The target is 14 kDa phosphohistidine phosphatase: MAAAEAEALGRVADVEIDGGGVFKYVLLRVRPRRAGAAGKEVVRGHGWAEYHADIYDKAAAELERQGLDCECLGGGRISHQHEEKKIHVYGYSVGFGRANHSVTTEKLKAKYPDYEITWADEGY

The starting binder is a nanobody (VHH), numbered sequentially along its chain: QVQLVETGGGLVQPGGSLRLSCTASGFTFDDHAMNWVRQAPGKGLEWLSGISAGGGRTYYADSVKGRFTISRDNAKNTLYLQMNSLQPDDTAVYFCAKGFVLRGGRPVPYYGGAYWGQGTQVTVSS

Computed backbone of the complex, before any changes:
């Protein structure tokens, strides 16, 4: 039970974002349901979402089916310029507040090590 | 279109019980957390209870903890509220509402959403 949940947490991608464009994102904390164990932060960002809540709802439902709890740490926007290998993280969610964009940027740098990745608290 | 229809309200004596239902359509019900809220006469909205999309987590306001039980049947797109030990202070219109997010371990309902039903009246009176 606890071992299966820890394995499920390990298989959760740190970053799932659209391949390009400007879109909303949320920073989430994912934890095993039955343990007091530390979780991890993950980034989810998608252009199909009308609201930050849409991204959170889908992620939370998917993670619950894997025995994992999900908490929102805030949101913002991502500008993903795939052709130029540039990502900019900025803004905030009206409903959920501003995510810590420096944490999001660290996650993105691990997935996109050859990109220029920047962040700012300003913007919308 | 998102539609939520509450049923099961009525008149009940103090100490009595009622079970409310909320039937959902127009969205993928099992992808969304759900809430119960109420509005007493002359008062604002009061959040009562929330349930995660799969039903694995439930949350309650202190005012109803121990007396009310939230549940859902995702195969029937239906949300429930079992209300026991009802008191006159529980008199209100009861609404189901789509969606909340966890912040600091507590549900935060989406504000300003248009995803409520018409409500069902619960009256607790001798």
């Amino acid at each position: 039970m606890a071992a299966a949940e820890a394995e499920a947490l390990g298989r959760v991608a740190d970053v799932e974002i659209d391949g390009g464009g400007v879109f909303k994102y949320v920073l989430l904390r994912v934890r095993p349901r039955r343990a007091g164990a530390a979780g991890k932060e993950v980034v989810r960002g998608h252009g199909w979402a009308e609201y930050h809540a849409d991204i959170y709802d889908k992620a939370a439902a998917e993670l619950e089916r894997q025995g994992l709890d999900c908490e929102c740490l805030g949101g913002g926007r991502i500008s993903h310029q795939h052709e130029e290998k540039k990502i900019h993280v900025y803004g905030y969610s009206v409903g959920f507040g501003r995510a810590n964009h420096s944490v999001t940027t660290e996650k993105l740098k691990a997935k996109y090590p050859d990109y220029e990745i920047t962040w700012a608290d300003e913007g919308y | 279109q998102v539609q939520l229809v509450e049923t099961g309200g009525g008149l009940v004596q103090p100490g009595g019980s009622l079970r409310l239902s909320c039937t959902a359509s127009g969205f993928t019900f099992d992808d969304h957390a759900m809430n119960w809220v109420r509005q007493a006469p002359g008062k604002g909205l009061e959040w009562l209870s929330g349930i995660s999309a799969g039903g694995g987590r439930t949350y309650y306001a202190d005012s109803v903890k121990g007396r009310f039980t939230i549940s859902r049947d995702n195969a029937k797109n239906t949300l429930y509220l079992q209300m026991n030990s009802l008191q006159p202070d529980d008199t209100a219109v009861y609404f189901c509402a789509k969606g909340f997010v966890l912040r600091g371990g507590r549900p935060v309902p989406y504000y300003g959403g248009a995803y409520w039903g018409q409500g069902t009246q619960v009256t607790v009176s001798s």

The site combines a helical face of the target (Ala53, Tyr56, Asp57, Ala61, Glu64, Arg65), strand residues from Asp69 to Gly74, and loop residues Arg33, Gly95 and Phe96. The binder's CDR1 meets the helix, CDR2 gathers around target Glu64, and CDR3 spans helix, strand and target Phe96. All structures and effects on binding are computed rather than measured. Each mutant is compared with the template, meaning the best design so far.

What does L102I do in CDR3, where the leucine rests against target Glu71 and its backbone hydrogen-bonds to Tyr56 and Cys72?

The replacement is expected to help, and it enters the template. Isoleucine keeps the same contacts, so they do not explain the gain. Its branching near the backbone may favor the extended shape that pairs with the target strand.

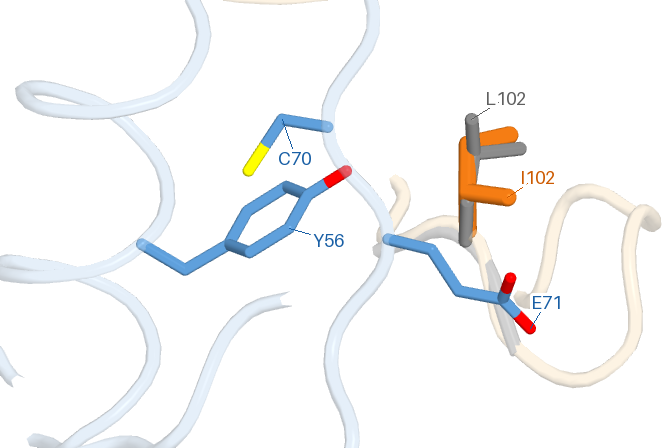
L102I beside target Tyr56, Cys70 and Glu71, with the old side chain gray, the new one orange and target residues blue. In every panel, a dashed line is a polar contact in that particular model; the description keeps to bonds found in a majority of the models.

How does R57D fare in CDR2, where the arginine forms a salt bridge with target Asp69 and a hydrogen bond to the backbone of target Arg33, close to that residue's positive charge?

It is expected to hurt badly, and the template stays. The mutant has no reliable modelled placement. Aspartate probably forfeits the salt bridge and is repelled by Asp69, outweighing any attraction to Arg33.

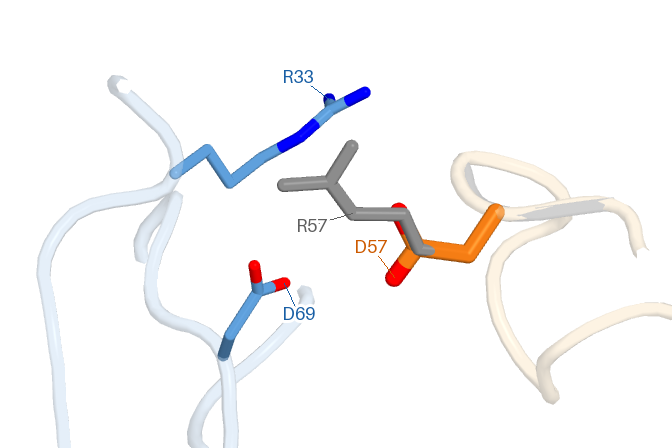
R57D laid onto the template's pose, with target Arg33 and Asp69.

What about P107F, at a CDR3 proline that makes no lasting contact with the target?

This replacement is expected to hurt greatly and is dropped. No dependable complex emerges, so contacts offer no explanation. Proline restricts the backbone, and it may hold CDR3 in the shape its neighbors need to reach the target.

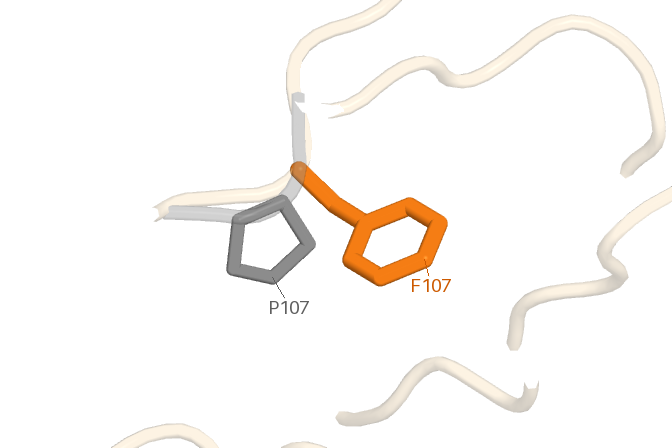
P107F, with no target residue near enough to draw.

What follows from G55T, at a CDR2 glycine whose backbone hydrogen-bonds to target Glu64?

Threonine is expected to hurt severely, so glycine remains. The binder's position becomes uncertain. Glycine allows tight turns that a branched residue resists, and threonine may distort the loop that presents backbone groups to Glu64.

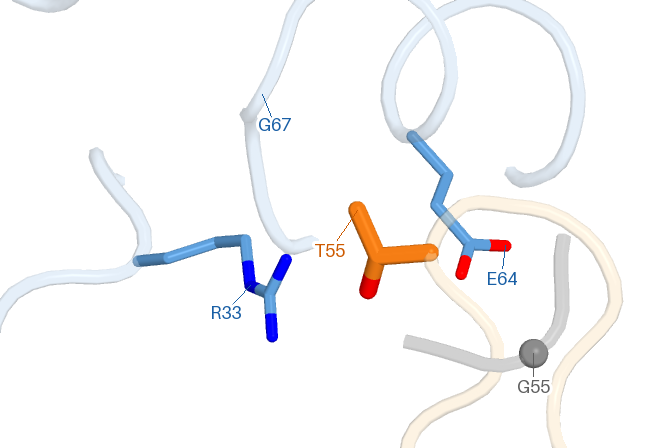
G55T superimposed on the template's pose, near target Arg33, Glu64 and Gly67.

How does the binder respond to Y111N, at a CDR3 tyrosine with no consistent target partner?

The mutant is set aside, as the change is expected to hurt a great deal. Asparagine finds no steady partner either, and the binder shifts. Its Gly56 and Arg57 lose their hydrogen bonds to target Arg33, and its Gly105 loses the bond to target Glu71. Such distant losses suggest that the tyrosine supports the binder's shape or orientation.

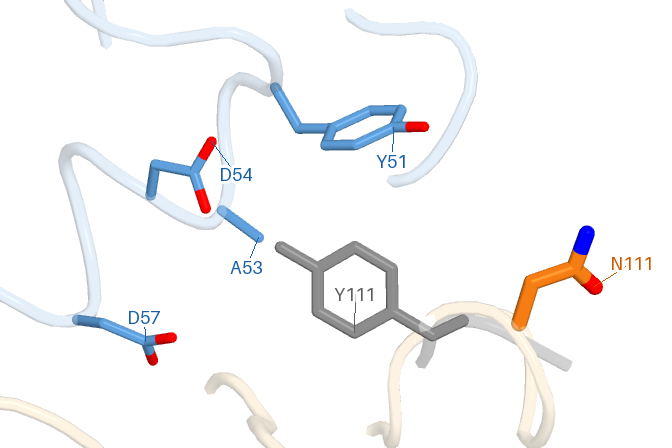
Y111N with target Tyr51, Ala53, Asp54 and Asp57.

And Y111R, which gives the same unengaged tyrosine's place to a long, positive side chain?

Arginine is also expected to hurt sharply, and Tyr111 stays. The mutant cannot be placed with confidence, despite acidic target residues nearby. Since neither a small polar residue nor a long charged one substitutes, the aromatic ring may be what matters.

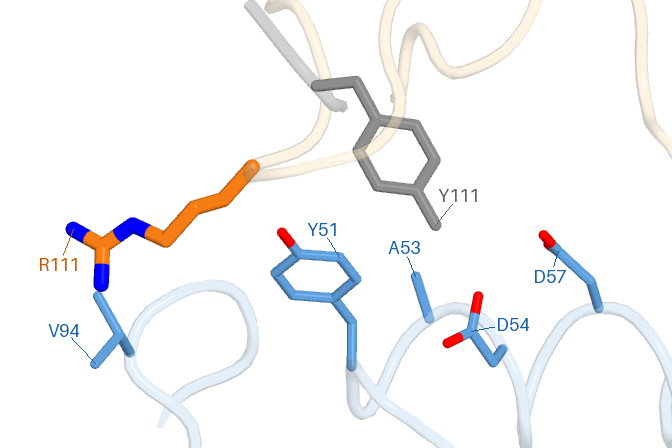
Y111R laid onto the template's pose, with target Tyr51, Ala53, Asp54, Asp57 and Val94.

What happens with G56R, where the CDR2 glycine uses its backbone to hydrogen-bond with target Arg33 and Glu64?

It is expected to make little difference and is not carried forward. The arginine lies against both residues and keeps the backbone bond to Glu64, but not the one to Arg33. The added packing may be offset by that loss and by the like charge of Arg33.

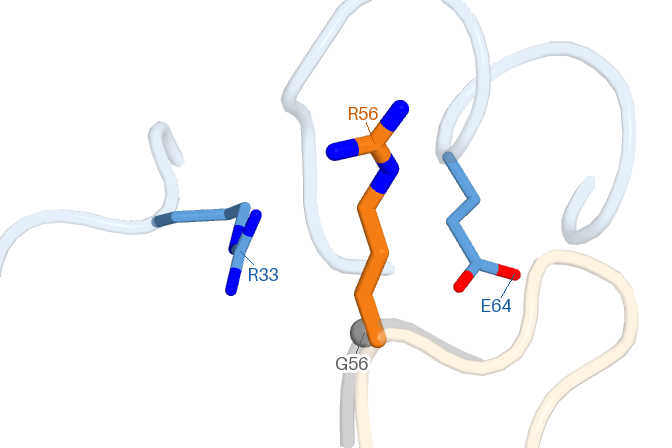
G56R next to target Arg33 and Glu64.

How does G56D compare, putting a short acid at that glycine beside target Arg33 and Glu64?

This one is expected to hurt heavily, leaving the template unchanged. No trustworthy arrangement is predicted. A likely cause is repulsion from Glu64, the carboxylate around which much of CDR2 is organized.

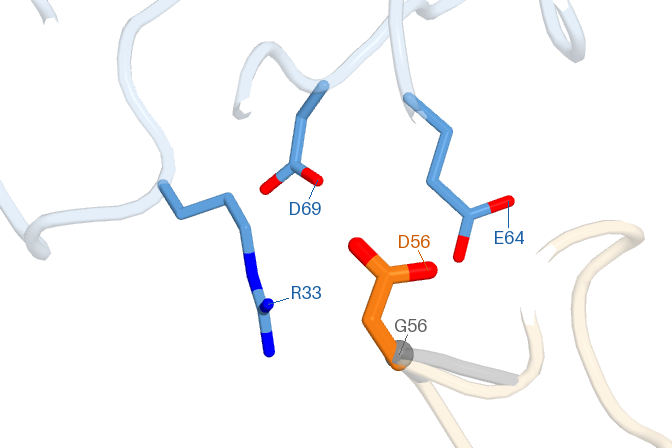
G56D overlaid on the template's pose, with target Arg33, Glu64 and Asp69.

What of G56E, a longer acid at the same glycine bonded to target Arg33 and Glu64?

Glutamate is expected to hurt badly too and is discarded. Again the binder has no convincing placement. Because bulky arginine is tolerated here, negative charge is a more plausible culprit than size.

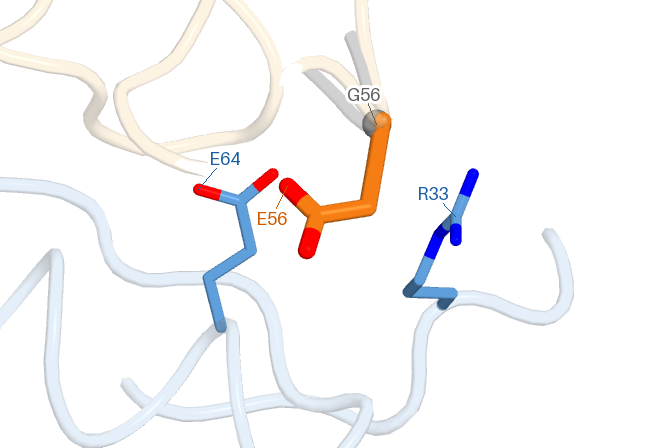
G56E laid onto the template's pose, beside target Arg33 and Glu64.

What does Y110M do in CDR3, where the tyrosine sits against target Ala53 and hydrogen-bonds to target Asp57?

Losing the tyrosine is expected to hurt greatly, so it is retained. The mutant's binding geometry is unresolved. Methionine is hydrophobic but has neither a hydroxyl for Asp57 nor a flat ring to lay on the helix, and either absence could matter.

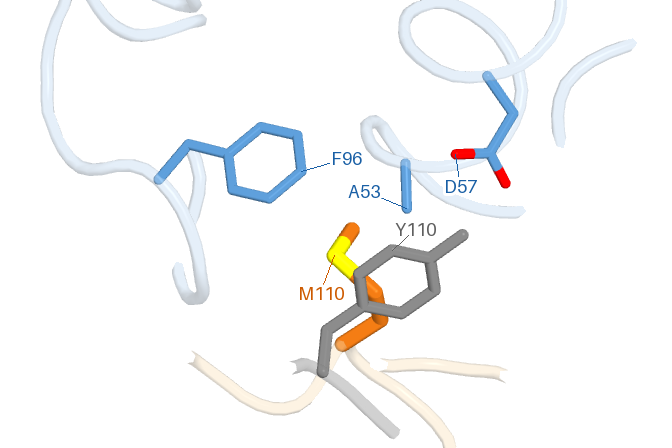
Y110M superimposed on the template's pose, with target Ala53, Asp57 and Phe96.

How does G56S fare, adding a small hydroxyl side chain where glycine's backbone bonds to target Arg33 and Glu64?

Serine is expected to help, and it joins Ile102 in the template. It nestles against both residues, keeps the backbone bond to Glu64 and adds a side-chain hydrogen bond to it. The backbone bond to Arg33 goes, and in this model the charge of binder Arg57 is no longer close to Arg33. The gain plausibly comes from offering Glu64 a compact, uncharged donor.

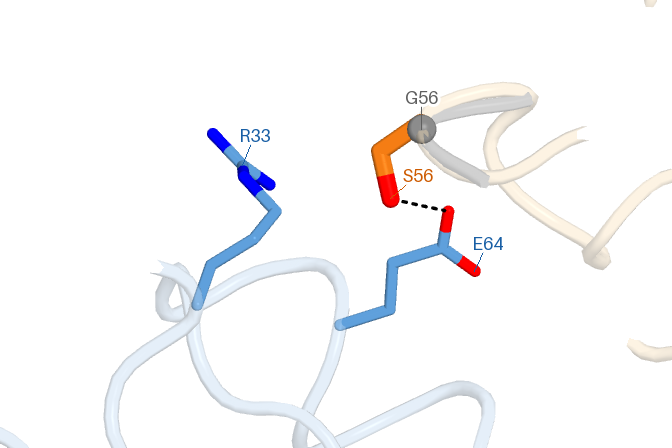
G56S with target Arg33 and Glu64.

With Ser56 in place, what comes of P107F, at the proline that still lacks a regular target contact?

Once more it is expected to hurt severely, and proline stays. The complex again cannot be modelled reliably, suggesting that the change in CDR2 does not relieve CDR3's need for this residue.

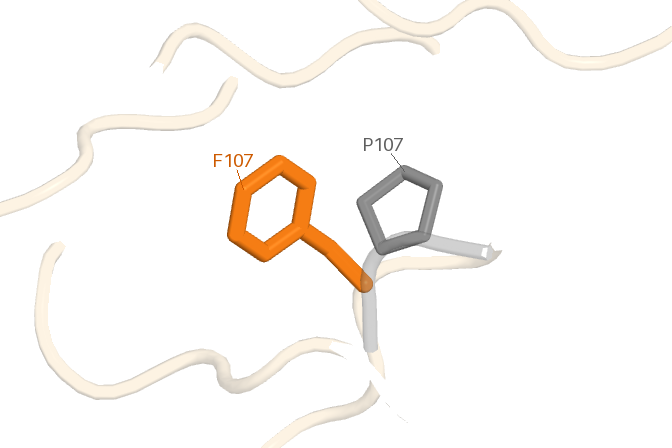
P107F, with no target residue within drawing range.

What is the effect of V101I, at a CDR3 valine tucked against target Tyr56 and Phe96?

It is expected neither to help nor to hurt appreciably, so the template keeps valine. Isoleucine touches both rings and also target Cys72, while binder Tyr110 stops packing against target Asp57. This hydrophobic patch seems to accept the extra carbon, with one contact traded for another.

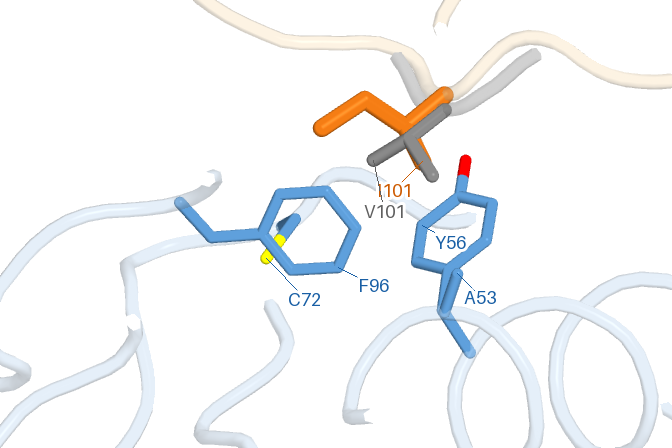
V101I among target Ala53, Tyr56, Cys72 and Phe96.

How does R57E turn out, where the arginine leans on target Arg33, bonds to its backbone and pairs with target Asp69?

The charge reversal is expected to hurt greatly and is not kept. No credible placement results. Glutamate reaches farther than aspartate yet also fares poorly, which points to the lost salt bridge and repulsion from Asp69 as their shared problem.

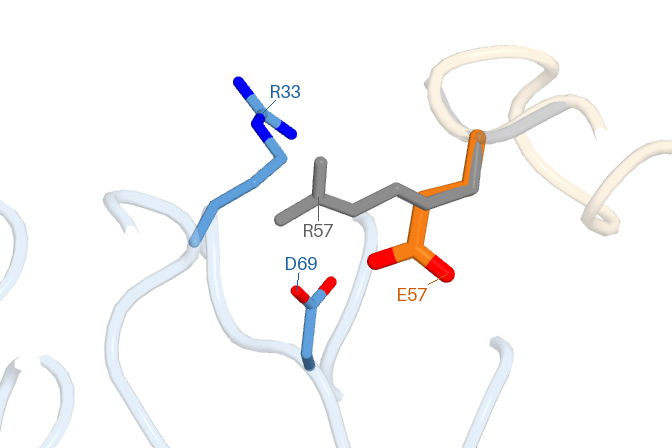
R57E overlaid on the template's pose, near target Arg33 and Asp69.

What about R103Q, at a CDR3 arginine that lies against target Phe96 and hydrogen-bonds to its backbone?

Glutamine is expected to help and becomes part of the template. It preserves both kinds of contact with Phe96, and also touches target Cys72 and bonds to its backbone. A shorter, neutral amide that can donate and accept hydrogen bonds may fit better between strand and loop.

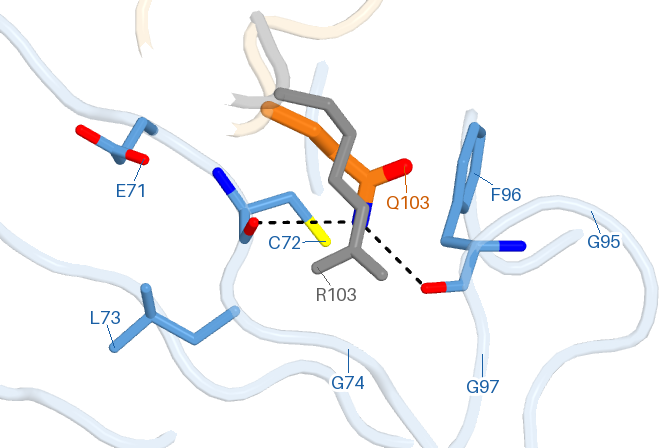
R103Q with target Glu71 to Gly74 and Gly95 to Gly97.

Which design comes out best overall?

It is G56S/L102I/R103Q, predicted to bind far better than the start, with a confidently modelled interface: QVQLVETGGGLVQPGGSLRLSCTASGFTFDDHAMNWVRQAPGKGLEWLSGISAGGSRTYYADSVKGRFTISRDNAKNTLYLQMNSLQPDDTAVYFCAKGFVIQGGRPVPYYGGAYWGQGTQVTVSS

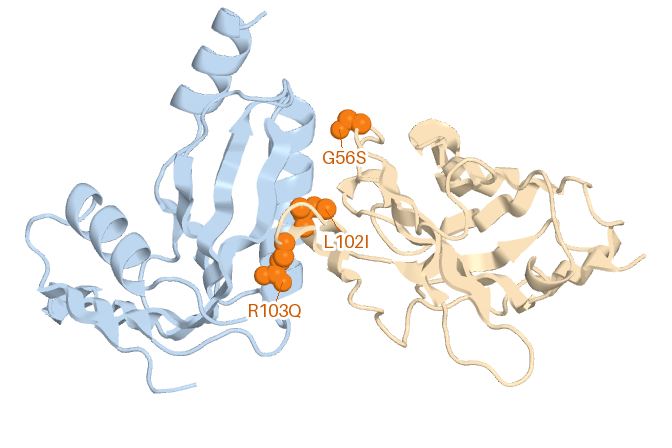
The whole final complex, with the target pale blue, the binder pale orange and side chains that differ from the start as orange spheres.

What does this target want from a binder?

The predictions favor a CDR2 that surrounds target Glu64 with hydrogen-bond donors: the binder's Ser52, the backbone of residues 53 to 56, and a small hydroxyl side chain at 56. They also favor glycine at 55 and arginine at 57, facing target Asp69. In CDR1, Asp31 pairs with target Arg65 and His32 touches target Asp57, though no mutant tests either.

In CDR3, they favor valine or isoleucine at 101 against target Tyr56 and Phe96, isoleucine at 102 along the strand, glutamine at 103 between target Cys72 and Phe96, and tyrosine at 110 for target Ala53 and Asp57. They argue against acids at binder positions 56 and 57, threonine at 55 and methionine at 110. They also favor keeping binder Pro107 and Tyr111, which appear to support the interface without steadily touching the target.